Substitutions in an antibody Fv directed at a Caloramator ACT domain-containing protein

The binder, an antibody Fv, covered a largely helical surface of an ACT domain-containing protein from Caloramator, where lysines lay among aliphatic and aromatic side chains. All structures and effects on binding came from computation rather than experiment.

Target sequence: MSKTLNVSLIPSIDPFIRIVSVLRKKGFDIESVDFKEIDSQKGSLKIKINENMNLGLYEAMLQVKKVVGVYEIKISEEEC

Starting Fv: VH: EVKLEESGGGLVQPGGSMKLSCAASGFNFSDYDMDWVRQSPEKGLEWVAEIQEEFFDYAIHYAESVKGRFTVSRDDSKSSVYLQMNSLRAEDTGIYYCSGIGNKYWGQGTLVTVSA VL: QVVLTQSPGIMSASPGEKVTITCSASSSVIFMYWFQQKPGTSPKLWIYSTSNLASGVPARFRGSGSGTSYSLTISRMEAEDAATYYCQQSFIYPWTFGGGTKLEIK

Predicted complex (target, then binder):
Amino acid sequence: MSKTLNVSLIPSIDPFIRIVSVLRKKGFDIESVDFKEIDSQKGSLKIKINENMNLGLYEAMLQVKKVVGVYEIKISEEEC
Amino acid sequence: EVKLEESGGGLVQPGGSMKLSCAASGFNFSDYDMDWVRQSPEKGLEWVAEIQEEFFDYAIHYAESVKGRFTVSRDDSKSSVYLQMNSLRAEDTGIYYCSGIGNKYWGQGTLVTVSA
Amino acid sequence: QVVLTQSPGIMSASPGEKVTITCSASSSVIFMYWFQQKPGTSPKLWIYSTSNLASGVPARFRGSGSGTSYSLTISRMEAEDAATYYCQQSFIYPWTFGGGTKLEIK
Repeated sequence: MSKTLNVSLIPSIDPFIRIVSVLRKKGFDIESVDFKEIDSQKGSLKIKINENMNLGLYEAMLQVKKVVGVYEIKISEEEC
Repeated sequence: EVKLEESGGGLVQPGGSMKLSCAASGFNFSDYDMDWVRQSPEKGLEWVAEIQEEFFDYAIHYAESVKGRFTVSRDDSKSSVYLQMNSLRAEDTGIYYCSGIGNKYWGQGTLVTVSA
Repeated sequence: QVVLTQSPGIMSASPGEKVTITCSASSSVIFMYWFQQKPGTSPKLWIYSTSNLASGVPARFRGSGSGTSYSLTISRMEAEDAATYYCQQSFIYPWTFGGGTKLEIK
């Protein structure tokens, strides 16, 4: 079952790279990553992860919220 | 098994200083943020400070009530986190807990009493 | 700072009774966390990410809510559930706790 973090961030590669790096370092099972520039001041990053007993959306959110350039995180549960 | 063990509490006069220590084991300490949380009858649970792990450049955050007086630090080689408390006030009295991994694990606490 | 207001401050429940404890936030948060504490012990993580039970927590516990309104529910009160329950947010610095709800068994 996969779940999605919807991240609002500055439209820069730096926070995007840091997010993916920390999730990889911590061993998250990342299914897909979709980064878009919305406008010159806003980016959108969608990260779909496959949860397990120890690594889920909560643990991922804890890492992502610490990245400089991230200013909003929303969670969606669109798939089983 | 994850274990957090605080030490260094005791009685201190207002204006005094005290350093708390927390020894951690049972997990890869360097991969996790560490927090101090205190508890008193008057204020309940109150978050005090956080020091983040190396990936986030050991970023530090303080509660406003302790900013400028308390200093949090960590030594990853000793799996330990510390809280240096200066200019102590009566309102700083309480049980101080070391907490890790998003407050999933807590030590047993160490009592700090600030009294004339 | 996000102020968390718990209600009620103190309550009693008979065995088998349904219990609901509420936590209201002064501004929107993404998740709510709940801790159980018994006298002489440190707090224990009880419910994380609003609705997930921590390891070893009985299935009679349930968490729910979104935005500024969150709750912890016990479907059938048992004597061992008597404790103080705290809500917490750790999304916006400074991290804040609710004032606690002391739950007593009748």

Residues were numbered sequentially along each chain, with heavy and light denoting the binder's chains. Initially, acidic heavy-chain residues paired with target Lys26 and Lys66, heavy Phe55 and Phe56 covered target Val22, and the light chain met target Tyr58 and Met61. Each mutant was compared with its parent, the best design at that point.

1. Glycine in place of heavy Asp33, with valine in place of light Phe31, was predicted to destabilize the complex. The aspartate had formed a salt bridge with target Lys66, and the phenylalanine had rested on target Met61. The mutant could not be placed reliably, perhaps because both charge and packing surface were removed.

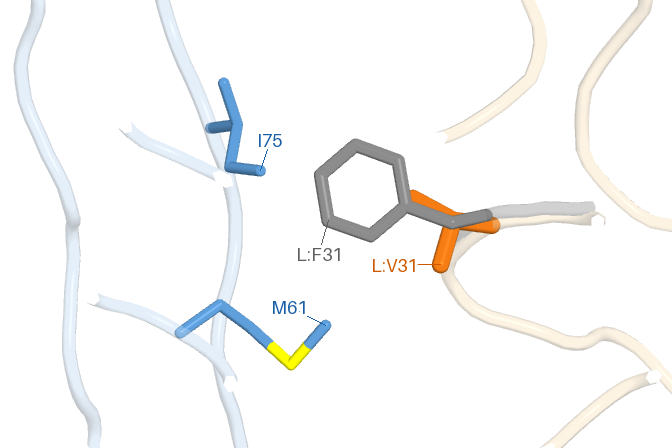
Valine (orange) in place of light Phe31 (gray), overlaid on the parent's pose, with target Met61 and Ile75 (blue). In every panel, a dashed line is a polar contact in that particular model; the text follows the consensus of the predictions, so the two can differ.

2. With tyrosine in place of light Phe31 and tryptophan in place of light Tyr48, predicted affinity was essentially unchanged. The ring at light 31 exchanged target Met61 for Ile75, while the framework tryptophan still lay against target Tyr58. One set of aromatic contacts apparently served as well as the other, and the parent was retained.

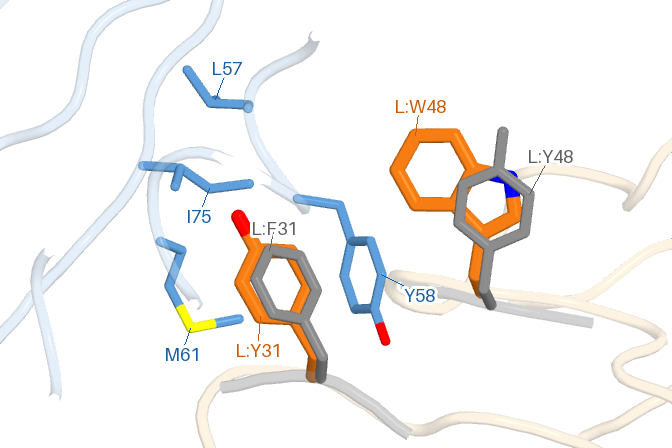
Light Tyr31 and Trp48 replacing phenylalanine and tyrosine, with target Tyr58, Met61 and Ile75.

3. Arginine in place of heavy Lys104 and asparagine in place of light Tyr48 strengthened the modelled interaction. In CDR-H3, the lysine had lacked a steady partner, whereas arginine grazed target Glu59. The asparagine traded packing on target Tyr58 for a hydrogen bond to that glutamate. The binder shifted, bringing light Ile30 onto target Tyr58 and Met61, although heavy Gly102 lost its backbone bond to that tyrosine. Neither substitution could be credited alone, and both were carried forward.

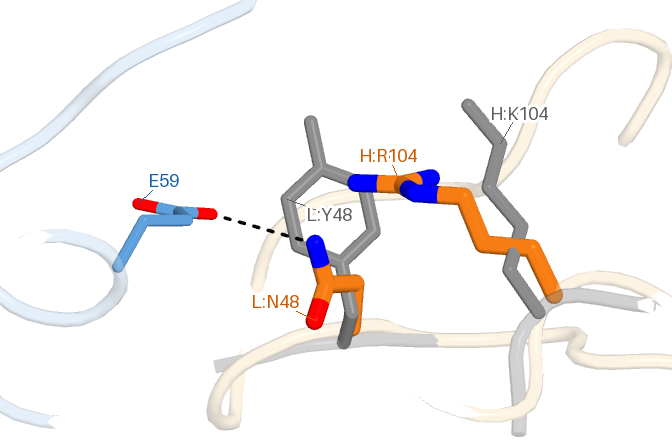
Heavy Arg104 and light Asn48 replacing lysine and tyrosine near target Glu59, with the parent overlaid on the mutant's pose.

4. Methionine in place of heavy Phe55 and aspartate in place of heavy Phe56 caused predicted affinity to fall sharply. Between them, these CDR-H2 rings had covered target Arg18, Ser21, Val22, Lys66 and Val67. No dependable pose emerged, and a flexible chain and a carboxylate were probably poor covers for the valines.

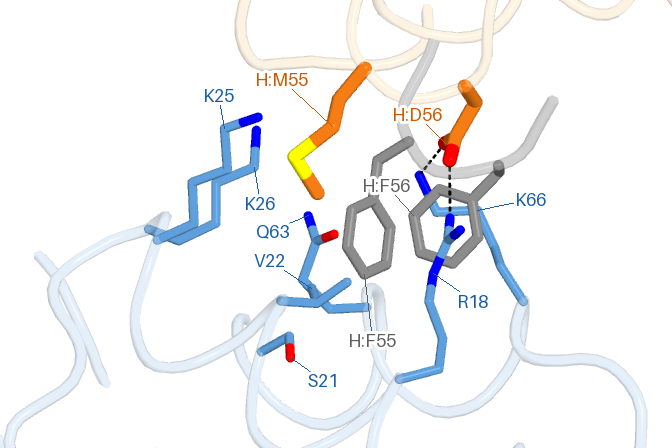
Heavy Met55 and Asp56 replacing phenylalanines, with target Arg18, Val22 and Lys66.

5. Tyrosine in place of heavy Asp31, with aspartate in place of light Asn48, was expected to hurt badly. Heavy Asp31 had formed a salt bridge with target Lys25, which tyrosine could not reproduce. Light Asp48 may have repelled target Glu59, the asparagine's former partner, though the mutant's placement was uncertain.

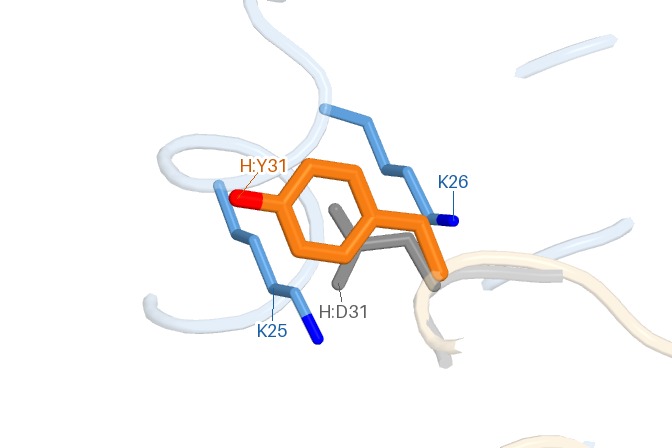
Tyrosine in place of heavy Asp31, overlaid on the parent's pose, with target Lys25 and Lys26.

6. With aspartate in place of heavy Glu53 and serine in place of light Ile30, predicted affinity rose. The shorter acid bridged target Lys26 and Lys66 instead of Lys25 and Lys26. The serine gave up packing on target Tyr58 and Met61 for a hydrogen bond to the backbone of target Ile73. As the binder moved, heavy Asp33 regained packing on target Lys66 and heavy Asp31 lost its salt bridge. The rearranged polar contacts may have fitted better overall, and this mutant became the parent.

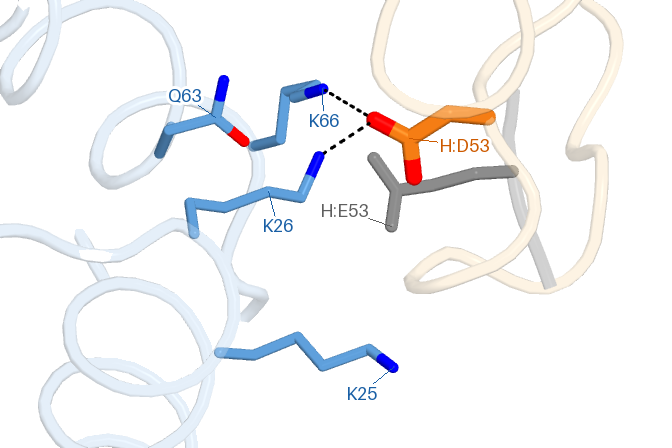
Aspartate in place of heavy Glu53, with target Lys25, Lys26 and Lys66.

7. Serine in place of heavy Asp53 and tyrosine in place of light Asn48 had a strongly negative predicted effect. Serine lacked the charge that had engaged target Lys26 and Lys66, and tyrosine added bulk where asparagine now met target Tyr58. Either could explain why no convincing pose was found.

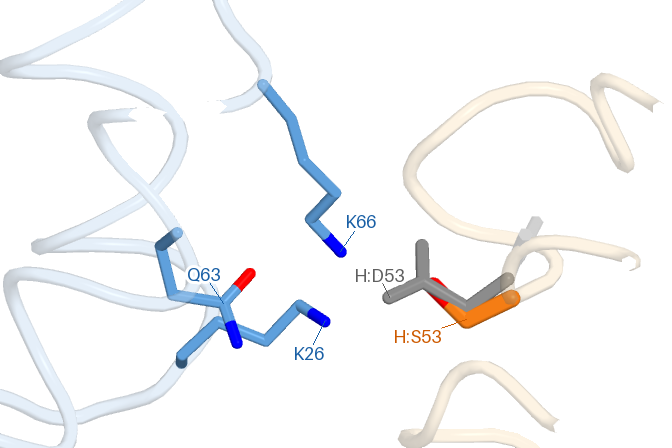
Serine in place of heavy Asp53, overlaid on the parent's pose, with target Lys26 and Lys66.

8. Asparagine in place of heavy Phe56 and aspartate in place of light Asn52 were predicted to destabilize the complex greatly. Heavy Asn56 hydrogen-bonded to target Arg18 and still touched Lys66, but left Val22 and Val67. In CDR-L2, light 52 lost its contact with target Tyr58. New polar contacts seemingly could not repay the lost packing.

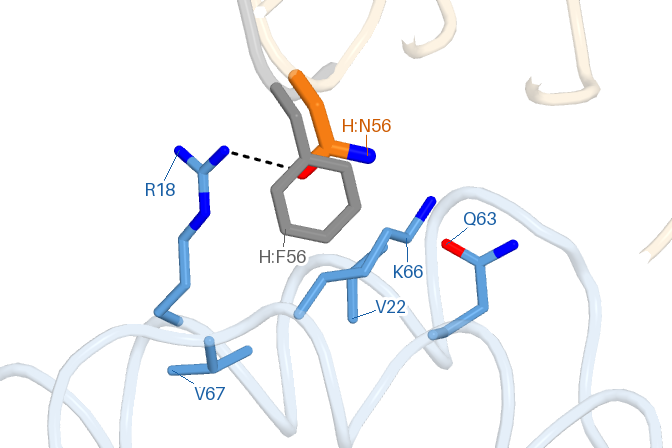
Asparagine in place of heavy Phe56, with target Arg18, Val22, Lys66 and Val67.

9. With arginine in place of light Tyr33 and phenylalanine in place of light Ser90, the modelled interaction got weaker. Arginine replaced a glancing contact with target Leu62 by a hydrogen bond to target Tyr58. In CDR-L3, phenylalanine lay against target Leu62 and Lys65 but forfeited serine's hydrogen bonding to that lysine. This loss, or added positive charge near a basic surface, may have outweighed the gains.

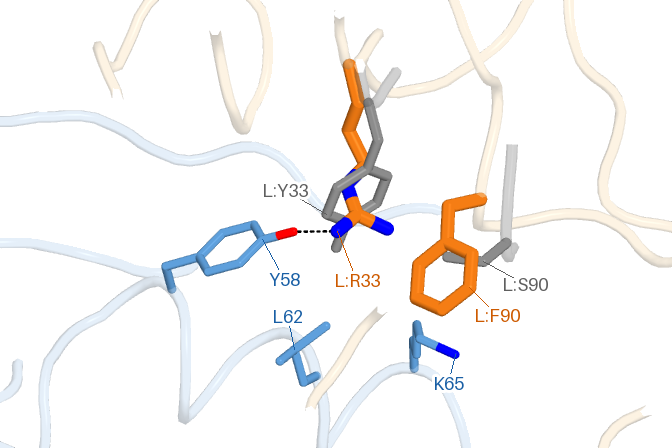
Light Arg33 and Phe90 replacing tyrosine and serine, with target Tyr58, Leu62 and Lys65.

10. Tyrosine in place of heavy Asp53 and isoleucine in place of light Ser90 lowered predicted affinity steeply. The original residues had bonded to target Lys26 and Lys66, and to target Lys65, respectively. Bulkier, uncharged replacements plausibly suited these lysines poorly, although the new contacts could not be established.

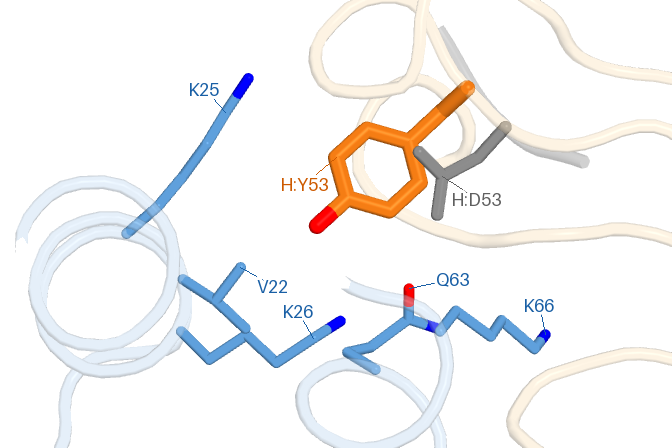
Tyrosine in place of heavy Asp53, with target Lys26 and Lys66.

11. For tyrosine in place of heavy Asp33 and lysine in place of heavy Arg104, the predicted effect was severely negative. In this parent, the two had formed salt bridges with target Lys66 and Glu59, respectively. Lysine preserved the charge, making the lost acid the likelier cause, but neither change was isolated and the pose was unresolved.

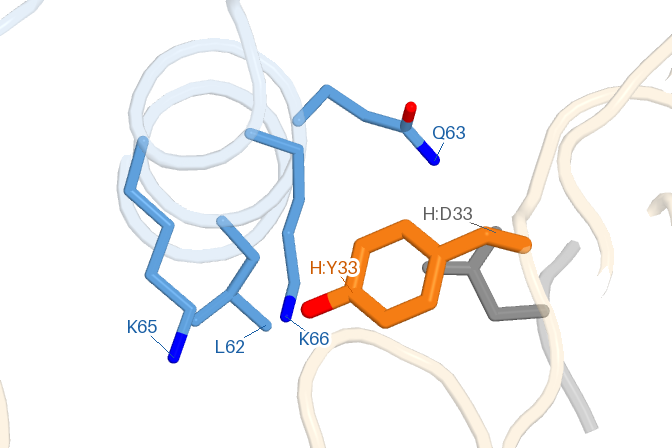
Tyrosine in place of heavy Asp33, with target Leu62 and Lys66.

12. Serine in place of heavy Asp53, with asparagine in place of light Ser49, was expected to hurt greatly. The acid between target Lys26 and Lys66 was again removed, and asparagine may have crowded target Tyr58 and Met61, against which light Ser49 had fitted. No trustworthy arrangement was obtained.

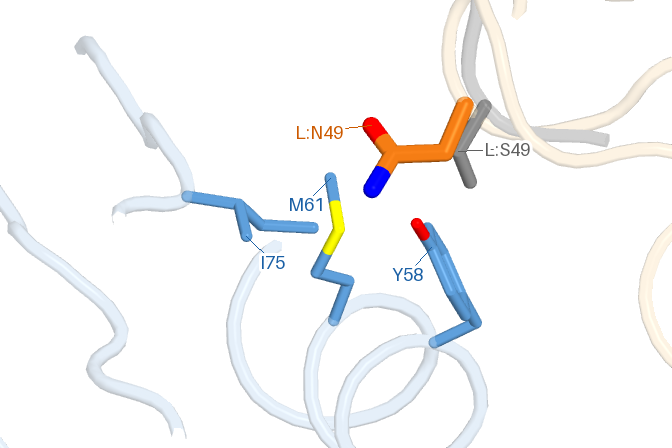
Asparagine in place of light Ser49, overlaid on the parent's pose, with target Tyr58 and Met61.

13. Glycine in place of heavy Asp33 and aspartate in place of light Ser30 made the modelled interaction much weaker. Glycine could not pair with target Lys66, and aspartate put a charge where serine had bonded to the backbone of target Ile73, next to Glu72. Without a settled pose, repulsion there remained a conjecture.

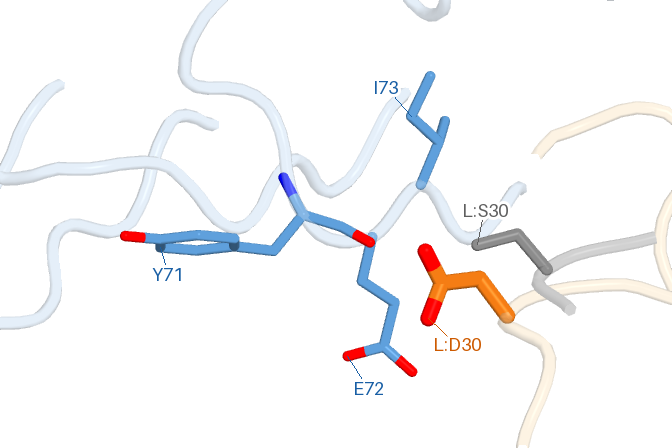
Aspartate in place of light Ser30, with target Tyr71, Glu72 and Ile73.

14. With asparagine in place of heavy Asp53 and aspartate in place of heavy Phe55, predicted affinity fell far below the parent's. The amide kept the acid's shape without its charge, and the ring covering target Arg18, Ser21, Val22 and Lys25 was gone. Relocating the acid apparently did not compensate, and the binder's position was ill defined.

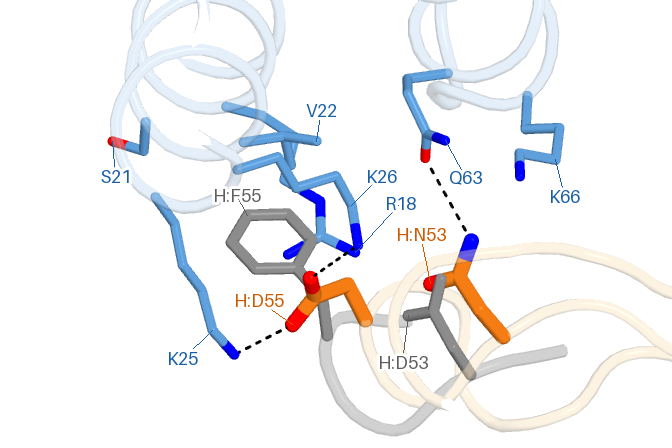
Heavy Asn53 and Asp55 replacing aspartate and phenylalanine, with target Arg18, Val22, Lys26 and Lys66.

15. Tyrosine in place of light Phe31 and methionine in place of light Trp95 were predicted to stabilize the complex. The tyrosine kept target Met61 and reached Ile73 instead of Lys65, while methionine, like tryptophan, only brushed that lysine. Elsewhere, heavy Asn103 and Arg104 gained backbone hydrogen bonds to target Tyr58, and heavy Asp33 met target Leu62. Since mutant 2 had carried light Tyr31 without benefit, the gain may have depended on the methionine or the altered surroundings. Both substitutions were kept.

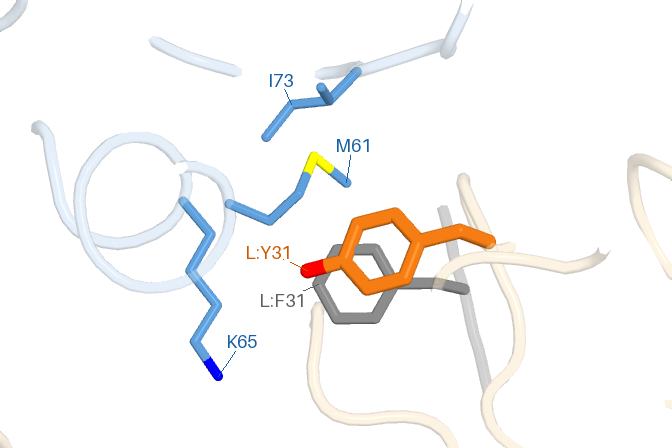
Tyrosine in place of light Phe31, with target Met61, Lys65 and Ile73.

16. Serine in place of heavy Asp53 and isoleucine in place of light Ser30 had a large negative predicted effect. They removed the charge facing target Lys26 and Lys66 and the small polar side chain beside target Glu72 and Ile73. Both losses may have contributed, as no credible pose remained to distinguish them.

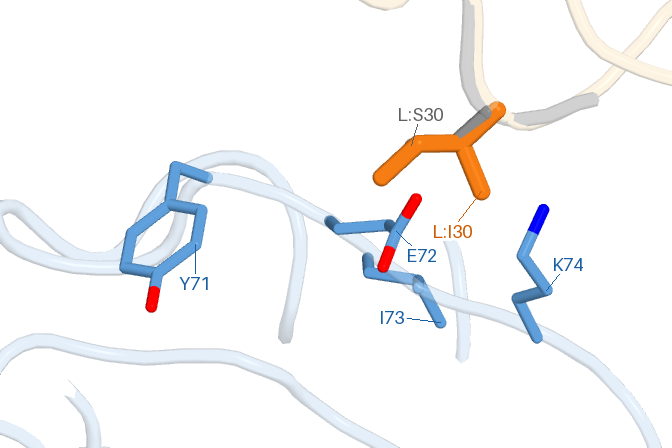
Isoleucine in place of light Ser30, overlaid on the parent's pose, with target Glu72 and Ile73.

17. Glutamine in place of heavy Phe55 and aspartate in place of light Ser90 weakened the modelled interaction greatly. Glutamine gained a hydrogen bond to target Lys26, and aspartate a salt bridge to target Lys65. However, packing on target Arg18 and Ser21 disappeared, as did the backbone bonds from heavy Asp31 and Asn103 to target Lys26 and Tyr58. The added polar pairs presumably could not offset a poorer overall fit.

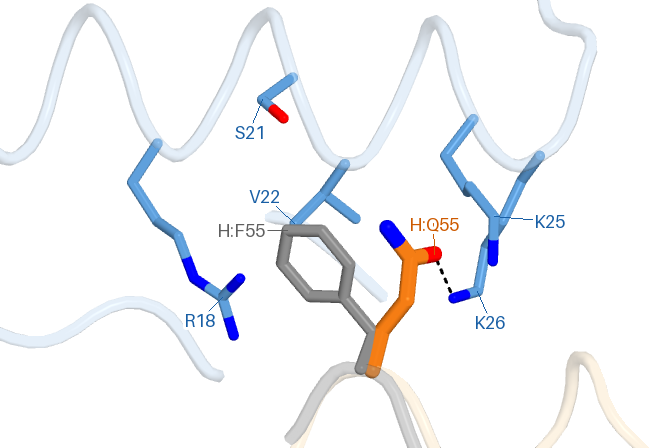
Glutamine in place of heavy Phe55, with target Arg18, Ser21, Val22 and Lys26.

The best design was mutant 15, which also carried the substitutions of mutants 3 and 6 and was predicted to bind far better than the starting Fv.

Final Fv: VH: EVKLEESGGGLVQPGGSMKLSCAASGFNFSDYDMDWVRQSPEKGLEWVAEIQDEFFDYAIHYAESVKGRFTVSRDDSKSSVYLQMNSLRAEDTGIYYCSGIGNRYWGQGTLVTVSA VL: QVVLTQSPGIMSASPGEKVTITCSASSSVSYMYWFQQKPGTSPKLWINSTSNLASGVPARFRGSGSGTSYSLTISRMEAEDAATYYCQQSFIYPMTFGGGTKLEIK

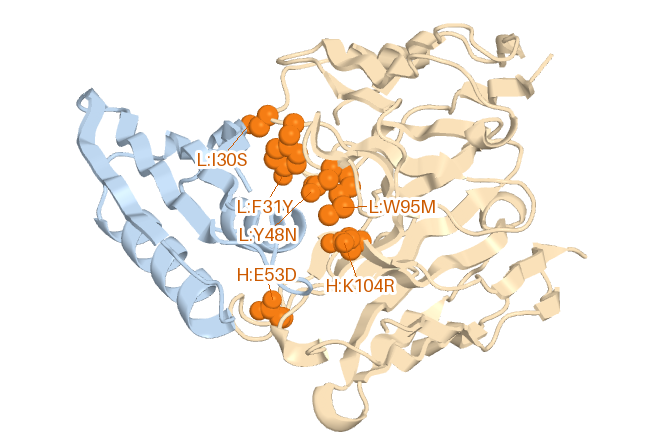
The final complex, with the target pale blue, the binder pale orange and side chains differing from the start as orange spheres.

Overall, the predictions favored acids at heavy 33 and 53, facing target Lys66 and Lys26, and phenylalanines at heavy 55 and 56 over the patch around target Val22. In the light chain, they favored serines at 30 and 90 for hydrogen bonding to target Ile73 and Lys65, and an aromatic ring at 31 against target Met61. Heavy Arg104 and light Asn48 were preferred as a pair near target Tyr58 and Glu59. Because substitutions came in pairs, these individual preferences remained inferences. The predictions argued against neutralizing the heavy-chain acids, enlarging the interface serines, or exchanging aromatic packing for polar side chains, even where a new hydrogen bond or salt bridge resulted.